A leucine in a loop of the target, a PEGA domain-containing protein, lies at the heart of this binding site, with a methionine and a glutamine just before it and a strand close behind. The binder is a helical minibinder of 94 residues.

Target sequence: MPSLTIALEEGFSGEQVRILLDGEVVFDQADVRTRMQLGMARMLTVEVSPGTHRIQVQVTPQGEPVEMEIDPATAPVVRVSRDVGGLSISASDAPPRYL

Starting binder: NKFGFDLSKITEENIKDFVTFAETLESEEGVKRIMKEEADVPMTPDEFKENVLIYNMNVLKHFIKETKSKRKREVAKEALEKIQKIYDEFKANQ

Computed backbone of the complex, before any changes:
């Protein structure tokens, strides 16, 4: 089964983050915080069926959810960051950033 | 920014956390724990350790260039030196 990597990267400061994949919760944790030494808050891998999936990311207490369609065959790495304008989400085949 | 956090939030106290984190990575158990709990990446423990140590050294190098605080610069240089030694020992044993 193909894998989808979801990285919560910049700008998290203790928010609660919920991630839905095709309407099912795959991540729901409080106190999500970007760690300086990793350059990210959290990274997870989910096994999925081939084909297109829909991801939605929600934050509490503040911010509108973001969502996109993802095909792990072409873009297996999803990146989510947070800034003053809210969440941003993108997908690519580039490996997770450490540098 | 390319470091995933605001460099202005670096303090004298949390510079010590960079050293403590690097020291955690000196053991195979420490690397595997961080990977299991915080960073489920498709890398071997050695690849993860190398990339994270390089990343941390680059963060400190950039902070040393940008900070206007003489004290913070001195503490960051000491931390960078300690992390560089950990990295050099890792590479020598590969």
């Amino acid at each position: 089964m193909p894998s989808l990597t979801i990285a919560l990267e910049e700008g998290f400061s203790g928010e609660q983050v919920r991630i839905l994949l095709d309407g099912e919760v795959v991540f729901d944790q409080a106190d999500v915080r970007t760690r300086m030494q990793l350059g990210m808050a959290r990274m997870l891998t989910v096994e999925v069926s081939p084909g297109t999936h829909r991801i939605q990311v929600q934050v509490t207490p503040q911010g509108e959810p973001v969502e996109m369609e993802i095909d792990p065959a072409t873009a297996p790495v999803v990146r989510v960051s947070r800034d003053v304008g809210g969440l941003s989400i993108s997908a690519s085949d580039a490996p997770p950033r450490y540098l | 920014n390319k470091f995933g956090f605001d460099l202005s939030k670096i303090t004298e106290e949390n510079i010590k956390d960079f050293v403590t984190f690097a020291e955690t990575l000196e053991s195979e158990e420490g690397v595997k724990r961080i990977m299991k709990e915080e960073a489920d990446v498709p890398m071997t423990p050695d690849e993860f350790k190398e990339n994270v140590l390089i990343y941390n050294m680059n963060v400190l190098k950039h902070f040393i260039k940008e900070t206007k605080s003489k004290r913070k610069r001195e503490v960051a240089k000491e931390a960078l030196e300690k992390i560089q030694k950990i990295y050099d020992e890792f590479k020598a044993n590969q």

Every structure and binding outcome here is a computed prediction, with no affinity measurement behind it.

At the start, that leucine, target Leu38, is surrounded by binder Phe21, Ile34, Glu38, Phe48, Val52 and Tyr55. Mutations are always in the binder. Each candidate is built on and compared with the current lead, initially the starting design.

## Candidate 1

What does Phe5Glu/Tyr55Val do, given that Phe5 rests on target Met36 and Tyr55 covers target Gln37, Leu38, Gly39 and Tyr98?

Prediction: Computed binding goes down sharply, and no reliable pose emerges. Losing aromatic cover over the loop is a plausible cause, though either mutation could be responsible.

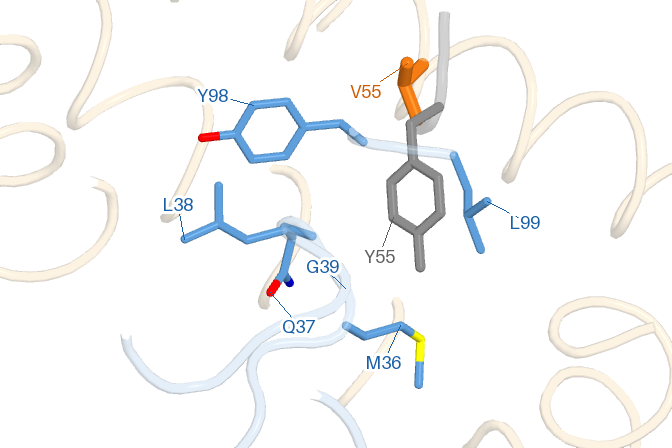
Tyr55Val, with the old side chain gray, the new one orange, and target residues including Gln37, Leu38 and Tyr98 blue. These views use one predicted model apiece and draw its polar contacts as dashes; some don't hold up in repeat predictions, and the text doesn't count them.

## Candidate 2

Binder Asp17 only grazes target Gln37, as binder Glu37 does target Arg42. How does Asp17Glu/Glu37Asp fare?

Prediction: The pair is predicted to be tolerated, and the lead stays. Both residues remain acidic and peripheral, which may explain the tie, although binder Glu38 and Asn56 lose hydrogen bonds to the target backbone.

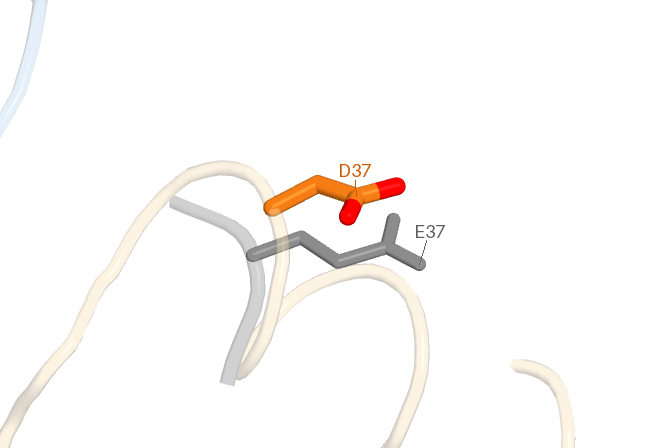
Glu37Asp, with no target residue near enough to draw.

## Candidate 3

What follows from Gly4Asn/Phe21Ser, where Gly4 skims the target and Phe21, in helix 1, lies against target Arg35, Gln37 and Leu38?

Prediction: This candidate is predicted to weaken binding greatly. It cannot be placed with confidence. Serine is probably too small to replace the ring, and losing glycine may also strain the binder's loop.

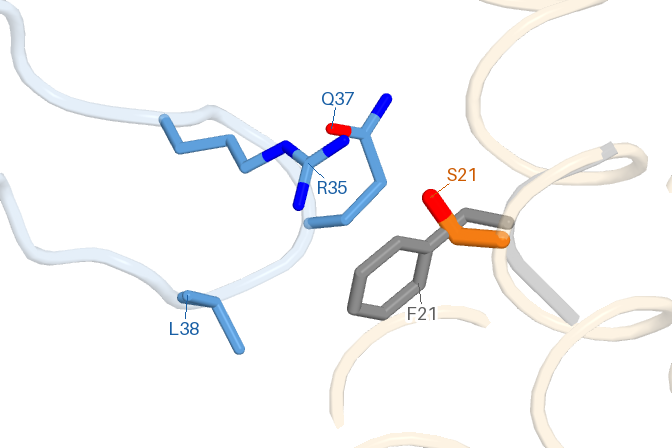
Phe21Ser laid onto the earlier pose, beside target Arg35, Gln37 and Leu38.

## Candidate 4

Binder Lys2 makes a backbone hydrogen bond to target Arg97, and Val52 in helix 3 meets target Leu38 and Tyr98. What does Lys2Pro/Val52Ala change?

Prediction: It comes out far behind. Pro2 loses the bond, Ala52 hardly reaches target Leu38, and binder Tyr55 leaves target Tyr98. Alanine may loosen the packing around the loop, but its effect is not isolated.

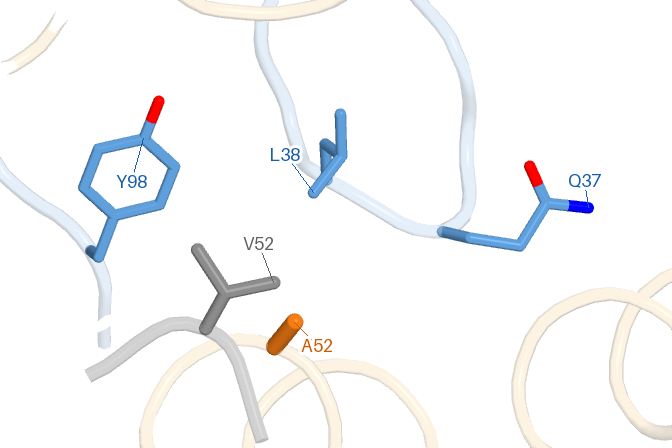
Val52Ala with target Gln37, Leu38 and Tyr98.

## Candidate 5

Binder Lys9 brushes target Met36. Glu38, in helix 2, forms a salt bridge with target Arg35, touches target Leu38 and bonds backbone to backbone with target Met43. How does Lys9Ile/Glu38Trp compare?

Prediction: Computed binding holds about level, so the lead is unchanged. Ile9 settles on target Met36, and Trp38 on target Leu38, Met40, Met43 and Tyr98. Added nonpolar contact may offset the lost polar bonds.

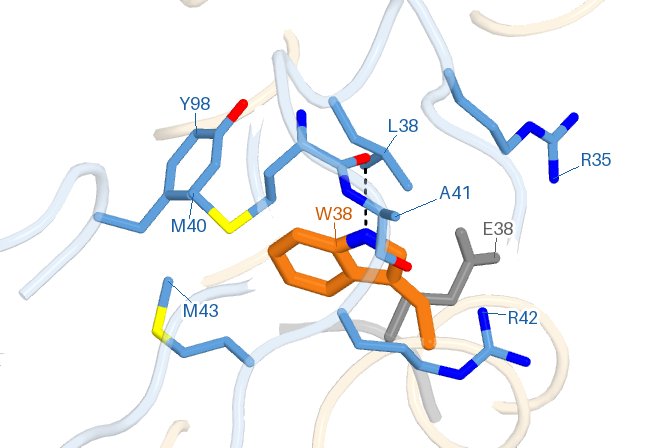
Glu38Trp among target Arg35, Leu38, Met40, Met43 and Tyr98.

## Candidate 6

What happens with Glu37Tyr/Phe48Gln, when Glu37 scarcely meets target Arg42 and Phe48 in helix 3 presses on target Leu38?

Prediction: The pair is predicted to be severely damaging, leaving no dependable pose. A polar glutamine may disrupt the nonpolar shell around the leucine, though the tyrosine could contribute.

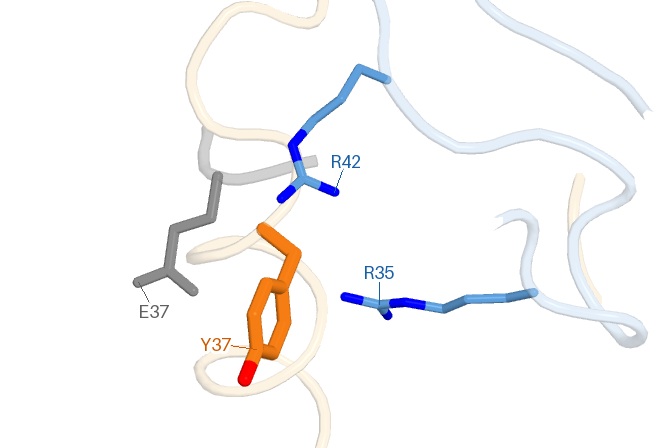
Glu37Tyr near target Arg35 and Arg42.

## Candidate 7

Binder Asn14 touches target Met36, while Asn93 in helix 4 has no lasting target contact. Does Asn14Gln/Asn93Ser matter?

Prediction: The mutations are predicted to be tolerated, and are not kept. Gln14 still touches target Met36 and Ser93 stays out of the interface, as suits such conservative swaps.

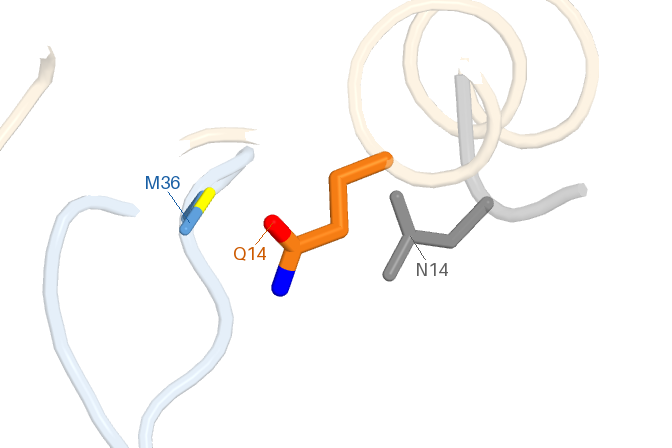
Asn14Gln beside target Met36.

## Candidate 8

Binder Asp40 hydrogen-bonds to the backbone of target Thr45, and binder Tyr55 lies across the loop around target Leu38. Where does Asp40Phe/Tyr55Val land?

Prediction: It falls far behind, with no trustworthy pose. Phenylalanine cannot make aspartate's side-chain bond, but a second large loss with Tyr55Val suggests that valine is too short here.

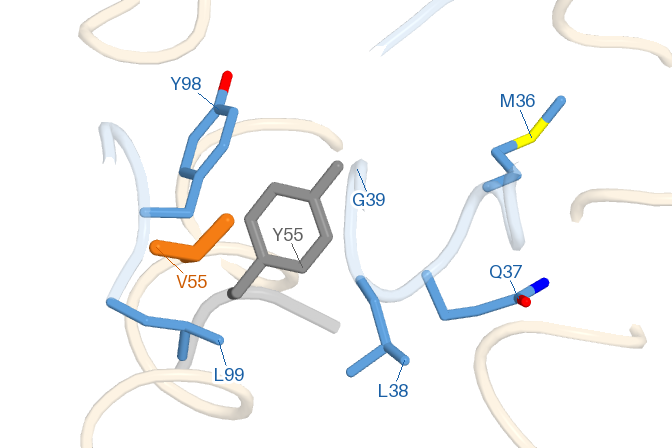
Tyr55Val facing target Gln37, Leu38, Gly39 and Tyr98.

## Candidate 9

What comes of Phe5Tyr/Asn56Arg, where Phe5 contacts target Met36 and Asn56 sits against target Gln37, bonding to its backbone?

Prediction: Computed binding drops steeply, and the pose is uncertain. Arginine may be too long for the space asparagine fills, although the tyrosine hydroxyl cannot be ruled out.

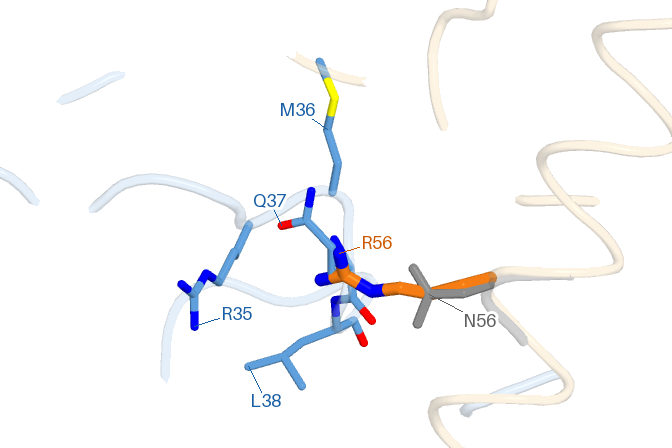
Asn56Arg laid onto the earlier pose, with target Arg35 through Leu38.

## Candidate 10

Binder Asn14 lies on target Met36, and Ala39, in the loop after helix 2, just reaches target Met40 and Met43. What is the effect of Asn14Asp/Ala39Ile?

Prediction: The pair is predicted to strengthen binding and becomes the current lead. Asp14 keeps its contact, while Ile39 nestles among target Leu38, Met40, Met43 and Tyr98. Binder Asp40 gains a backbone bond with target Thr45, though helix 3 gives up some contacts. Filling the nonpolar patch is the likeliest benefit, but neither mutation is tested alone.

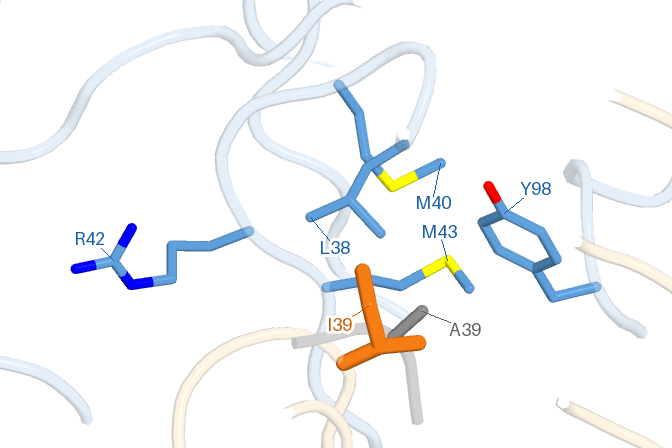
Ala39Ile among target Leu38, Met40, Met43 and Tyr98.

## Candidate 11

With binder Phe5 on target Met36 and binder Glu37 at the fringe of target Arg42, how does Phe5His/Glu37Lys do?

Prediction: It comes out roughly even, and the lead stands. His5 keeps the methionine contact, and Lys37 makes a backbone hydrogen bond to target Arg42. Charge at position 37 seems to matter little.

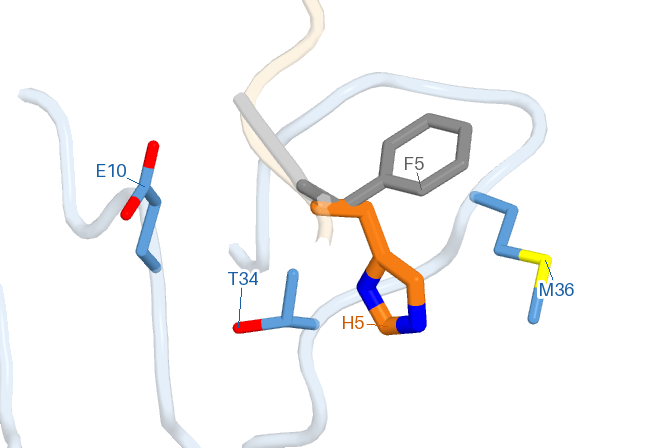
Phe5His with target Glu10, Thr34 and Met36.

## Candidate 12

Binder Phe3 lightly touches target Gly39 and Arg97, and binder Pro42 rests on target Thr45. What does Phe3Gln/Pro42Leu bring?

Prediction: Computed binding goes down. Neither new residue holds a steady contact, and binder Asp40 loses its backbone bond with target Thr45. Proline may help shape this binder loop, although losing Phe3 could also count.

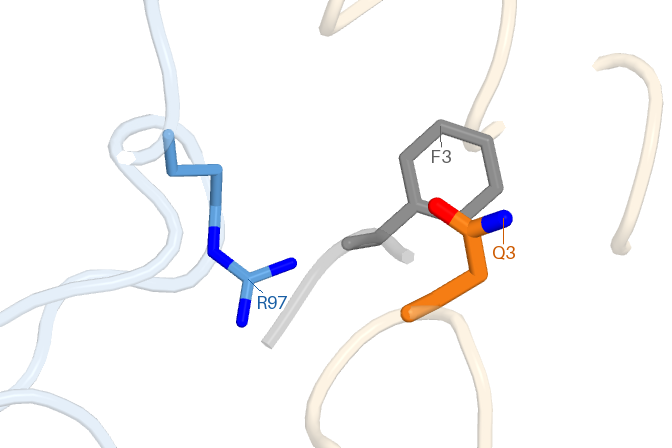
Phe3Gln near target Arg97.

## Candidate 13

How does Phe3Met/Phe21His fare, given Phe3's glancing contact with target Gly39 and Arg97, and Phe21's seat on target Arg35, Gln37 and Leu38?

Prediction: The pair is predicted to be highly damaging. Met3 stays marginal, His21 no longer covers target Arg35, and binder Glu38 loses its bond to target Met43. The smaller, more polar ring probably fits this surface less well.

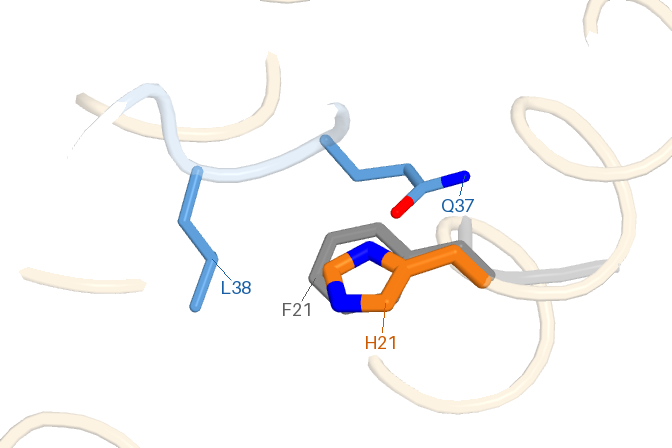
Phe21His with target Gln37 and Leu38, the old binder laid onto the new pose.

## Candidate 14

Binder Phe21 spans target Arg35, Gln37 and Leu38, while binder Val41 meets target Met43 and Leu99. What about Phe21Trp/Val41Met?

Prediction: This candidate comes out behind. Both residues keep their partners and Met41 adds target Tyr98, but binder Glu38 and Ile39 lose contacts with target Met43. The extra bulk may displace these neighbours.

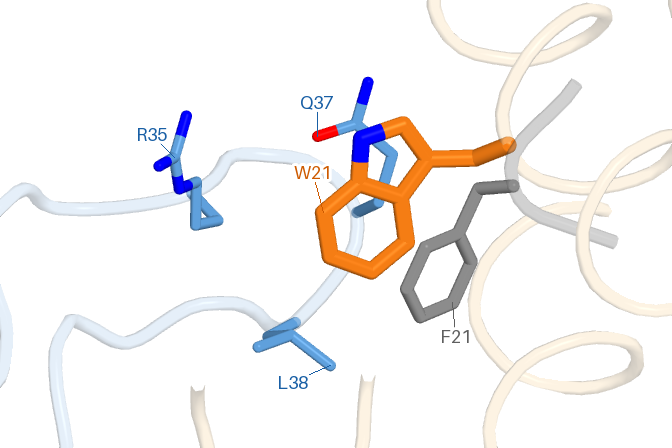
Phe21Trp against target Arg35, Gln37 and Leu38.

## Candidate 15

Binder Ile39 occupies the patch around target Met40. Binder Tyr55 now bonds to the backbone of target Met36 and touches target Gln37, Leu38, Gly39 and Arg97. What does Ile39Ala/Tyr55His do?

Prediction: It is predicted to weaken binding substantially. His55 keeps the bond but trades target Gly39 and Arg97 for Tyr98, and Ala39 only skims target Met40 and Met43. Emptying the patch probably explains part of the loss.

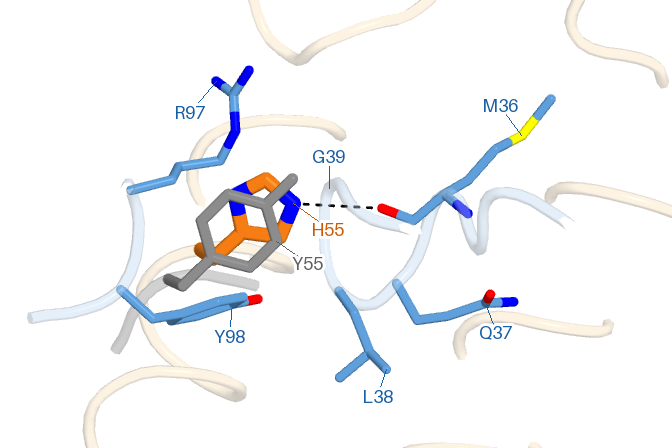
Tyr55His with target Met36 through Gly39, Arg97 and Tyr98.

## Candidate 16

Binder Phe5 touches target Met36, and binder Glu38 engages target Arg35, Leu38 and the Met43 backbone. How does Phe5Met/Glu38Ala compare?

Prediction: Computed binding hardly moves, and the lead is retained. Met5 keeps its contact and Ala38 its backbone bond. Binder Glu37 takes over the salt bridge to target Arg35, which may compensate.

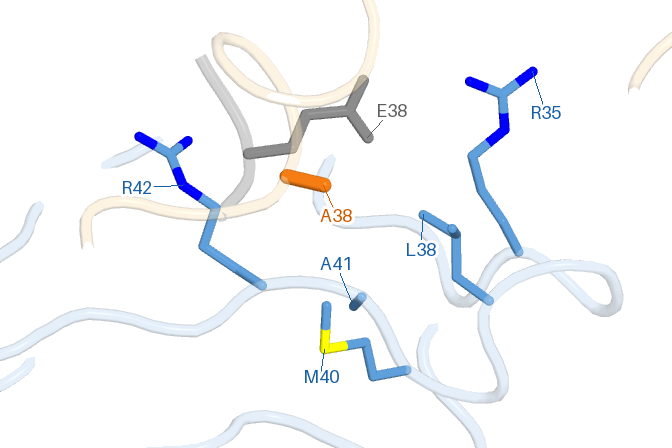
Glu38Ala near target Arg35, Leu38 and Arg42.

## Candidate 17

Binder Lys2 has a backbone bond to target Arg97, while binder Tyr55 lies over the target loop and bonds to its Met36 backbone. What results from Lys2Pro/Tyr55Arg?

Prediction: The pair is predicted to be advantageous and becomes the current lead. Pro2 has no steady contact, whereas Arg55 hydrogen-bonds to the backbone of target Met36 and Gln37 and still leans on target Leu38. Arginine's long reach and hydrogen-bond donors suit exposed carbonyls, making it the likelier contributor, though it is not tested alone.

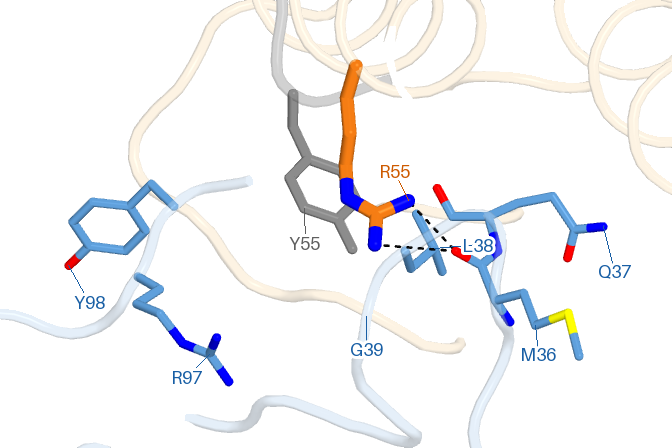
Tyr55Arg beside target Met36, Gln37 and Leu38.

## Candidate 18

Binder Phe21 still covers target Arg35, Gln37 and Leu38, and binder Glu38 engages target Arg35, Arg42 and Met43. Where does Phe21Ile/Glu38Gly land?

Prediction: It comes out far behind the current lead. The pose shifts, Ile21 retains only target Gln37, and Gly38 loses steady contact. Both the missing ring and a more flexible helix 2 could be responsible.

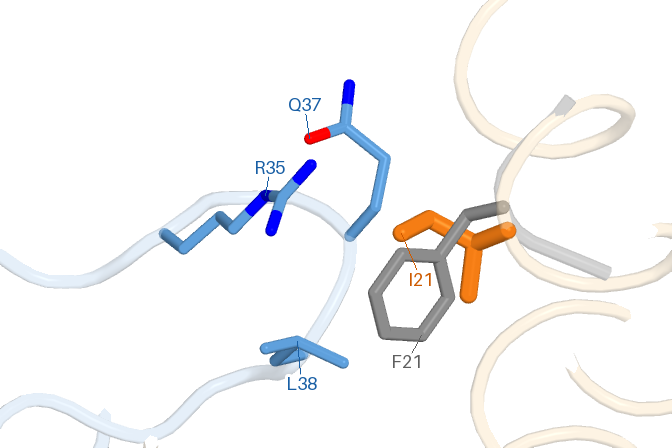
Phe21Ile with target Arg35, Gln37 and Leu38, the old binder laid onto the new pose.

## Candidate 19

What does Glu38Met/Asn51Arg do, when Glu38 pairs with target Arg35 and the Met43 backbone, and Asn51 in helix 3 grazes target Tyr98?

Prediction: The mutations are predicted to be tolerated, without displacing the lead. Met38 keeps the backbone bond and touches target Leu38 and Met40, while Arg51 reaches target Leu99. Binder Ile39 gives up the very contacts Met38 gains, so the changes may cancel.

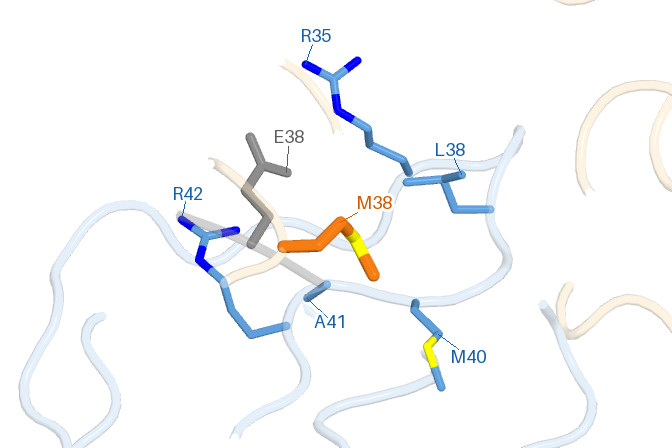
Glu38Met among target Arg35, Leu38, Met40 and Arg42.

## What the predictions favor

The best design overall is candidate 17, which carries Lys2Pro/Asn14Asp/Ala39Ile/Tyr55Arg. It comes out far ahead of the start in the prediction, with a confidently modelled interface.

Final binder: NPFGFDLSKITEEDIKDFVTFAETLESEEGVKRIMKEEIDVPMTPDEFKENVLIRNMNVLKHFIKETKSKRKREVAKEALEKIQKIYDEFKANQ

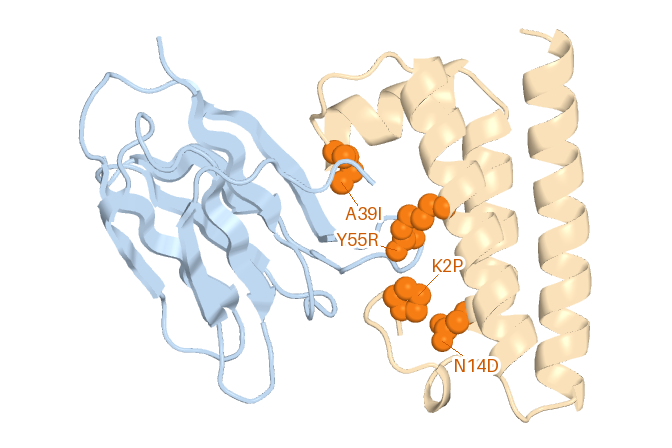
The final complex, with the target pale blue, the binder pale orange and side chains that differ from the start as orange spheres.

The predictions favor a binder that surrounds target Leu38 with nonpolar surface and hydrogen-bonds to the backbone nearby. Because mutations come in pairs, preferences at single positions are inferences. On the binder, they point to phenylalanine at 21, a nonpolar side chain such as isoleucine at 39, and a long hydrogen-bond donor such as arginine at 55, supported by Phe48, Val52 and the compact amide of Asn56. Binder Glu38 and Asp40 pair their backbones with target Met43, and binder residues 41 to 43 cover target Tyr98.

Binder positions 14, 37 and 38 accept varied side chains, and position 5 accepts histidine or methionine. The changes to avoid in the binder, each seen in a pair that lowers computed binding, are replacing Phe21 or Pro42, shrinking residues 39, 52 or 55, making 48 polar, and placing glycine at 38, phenylalanine at 40 or arginine at 56.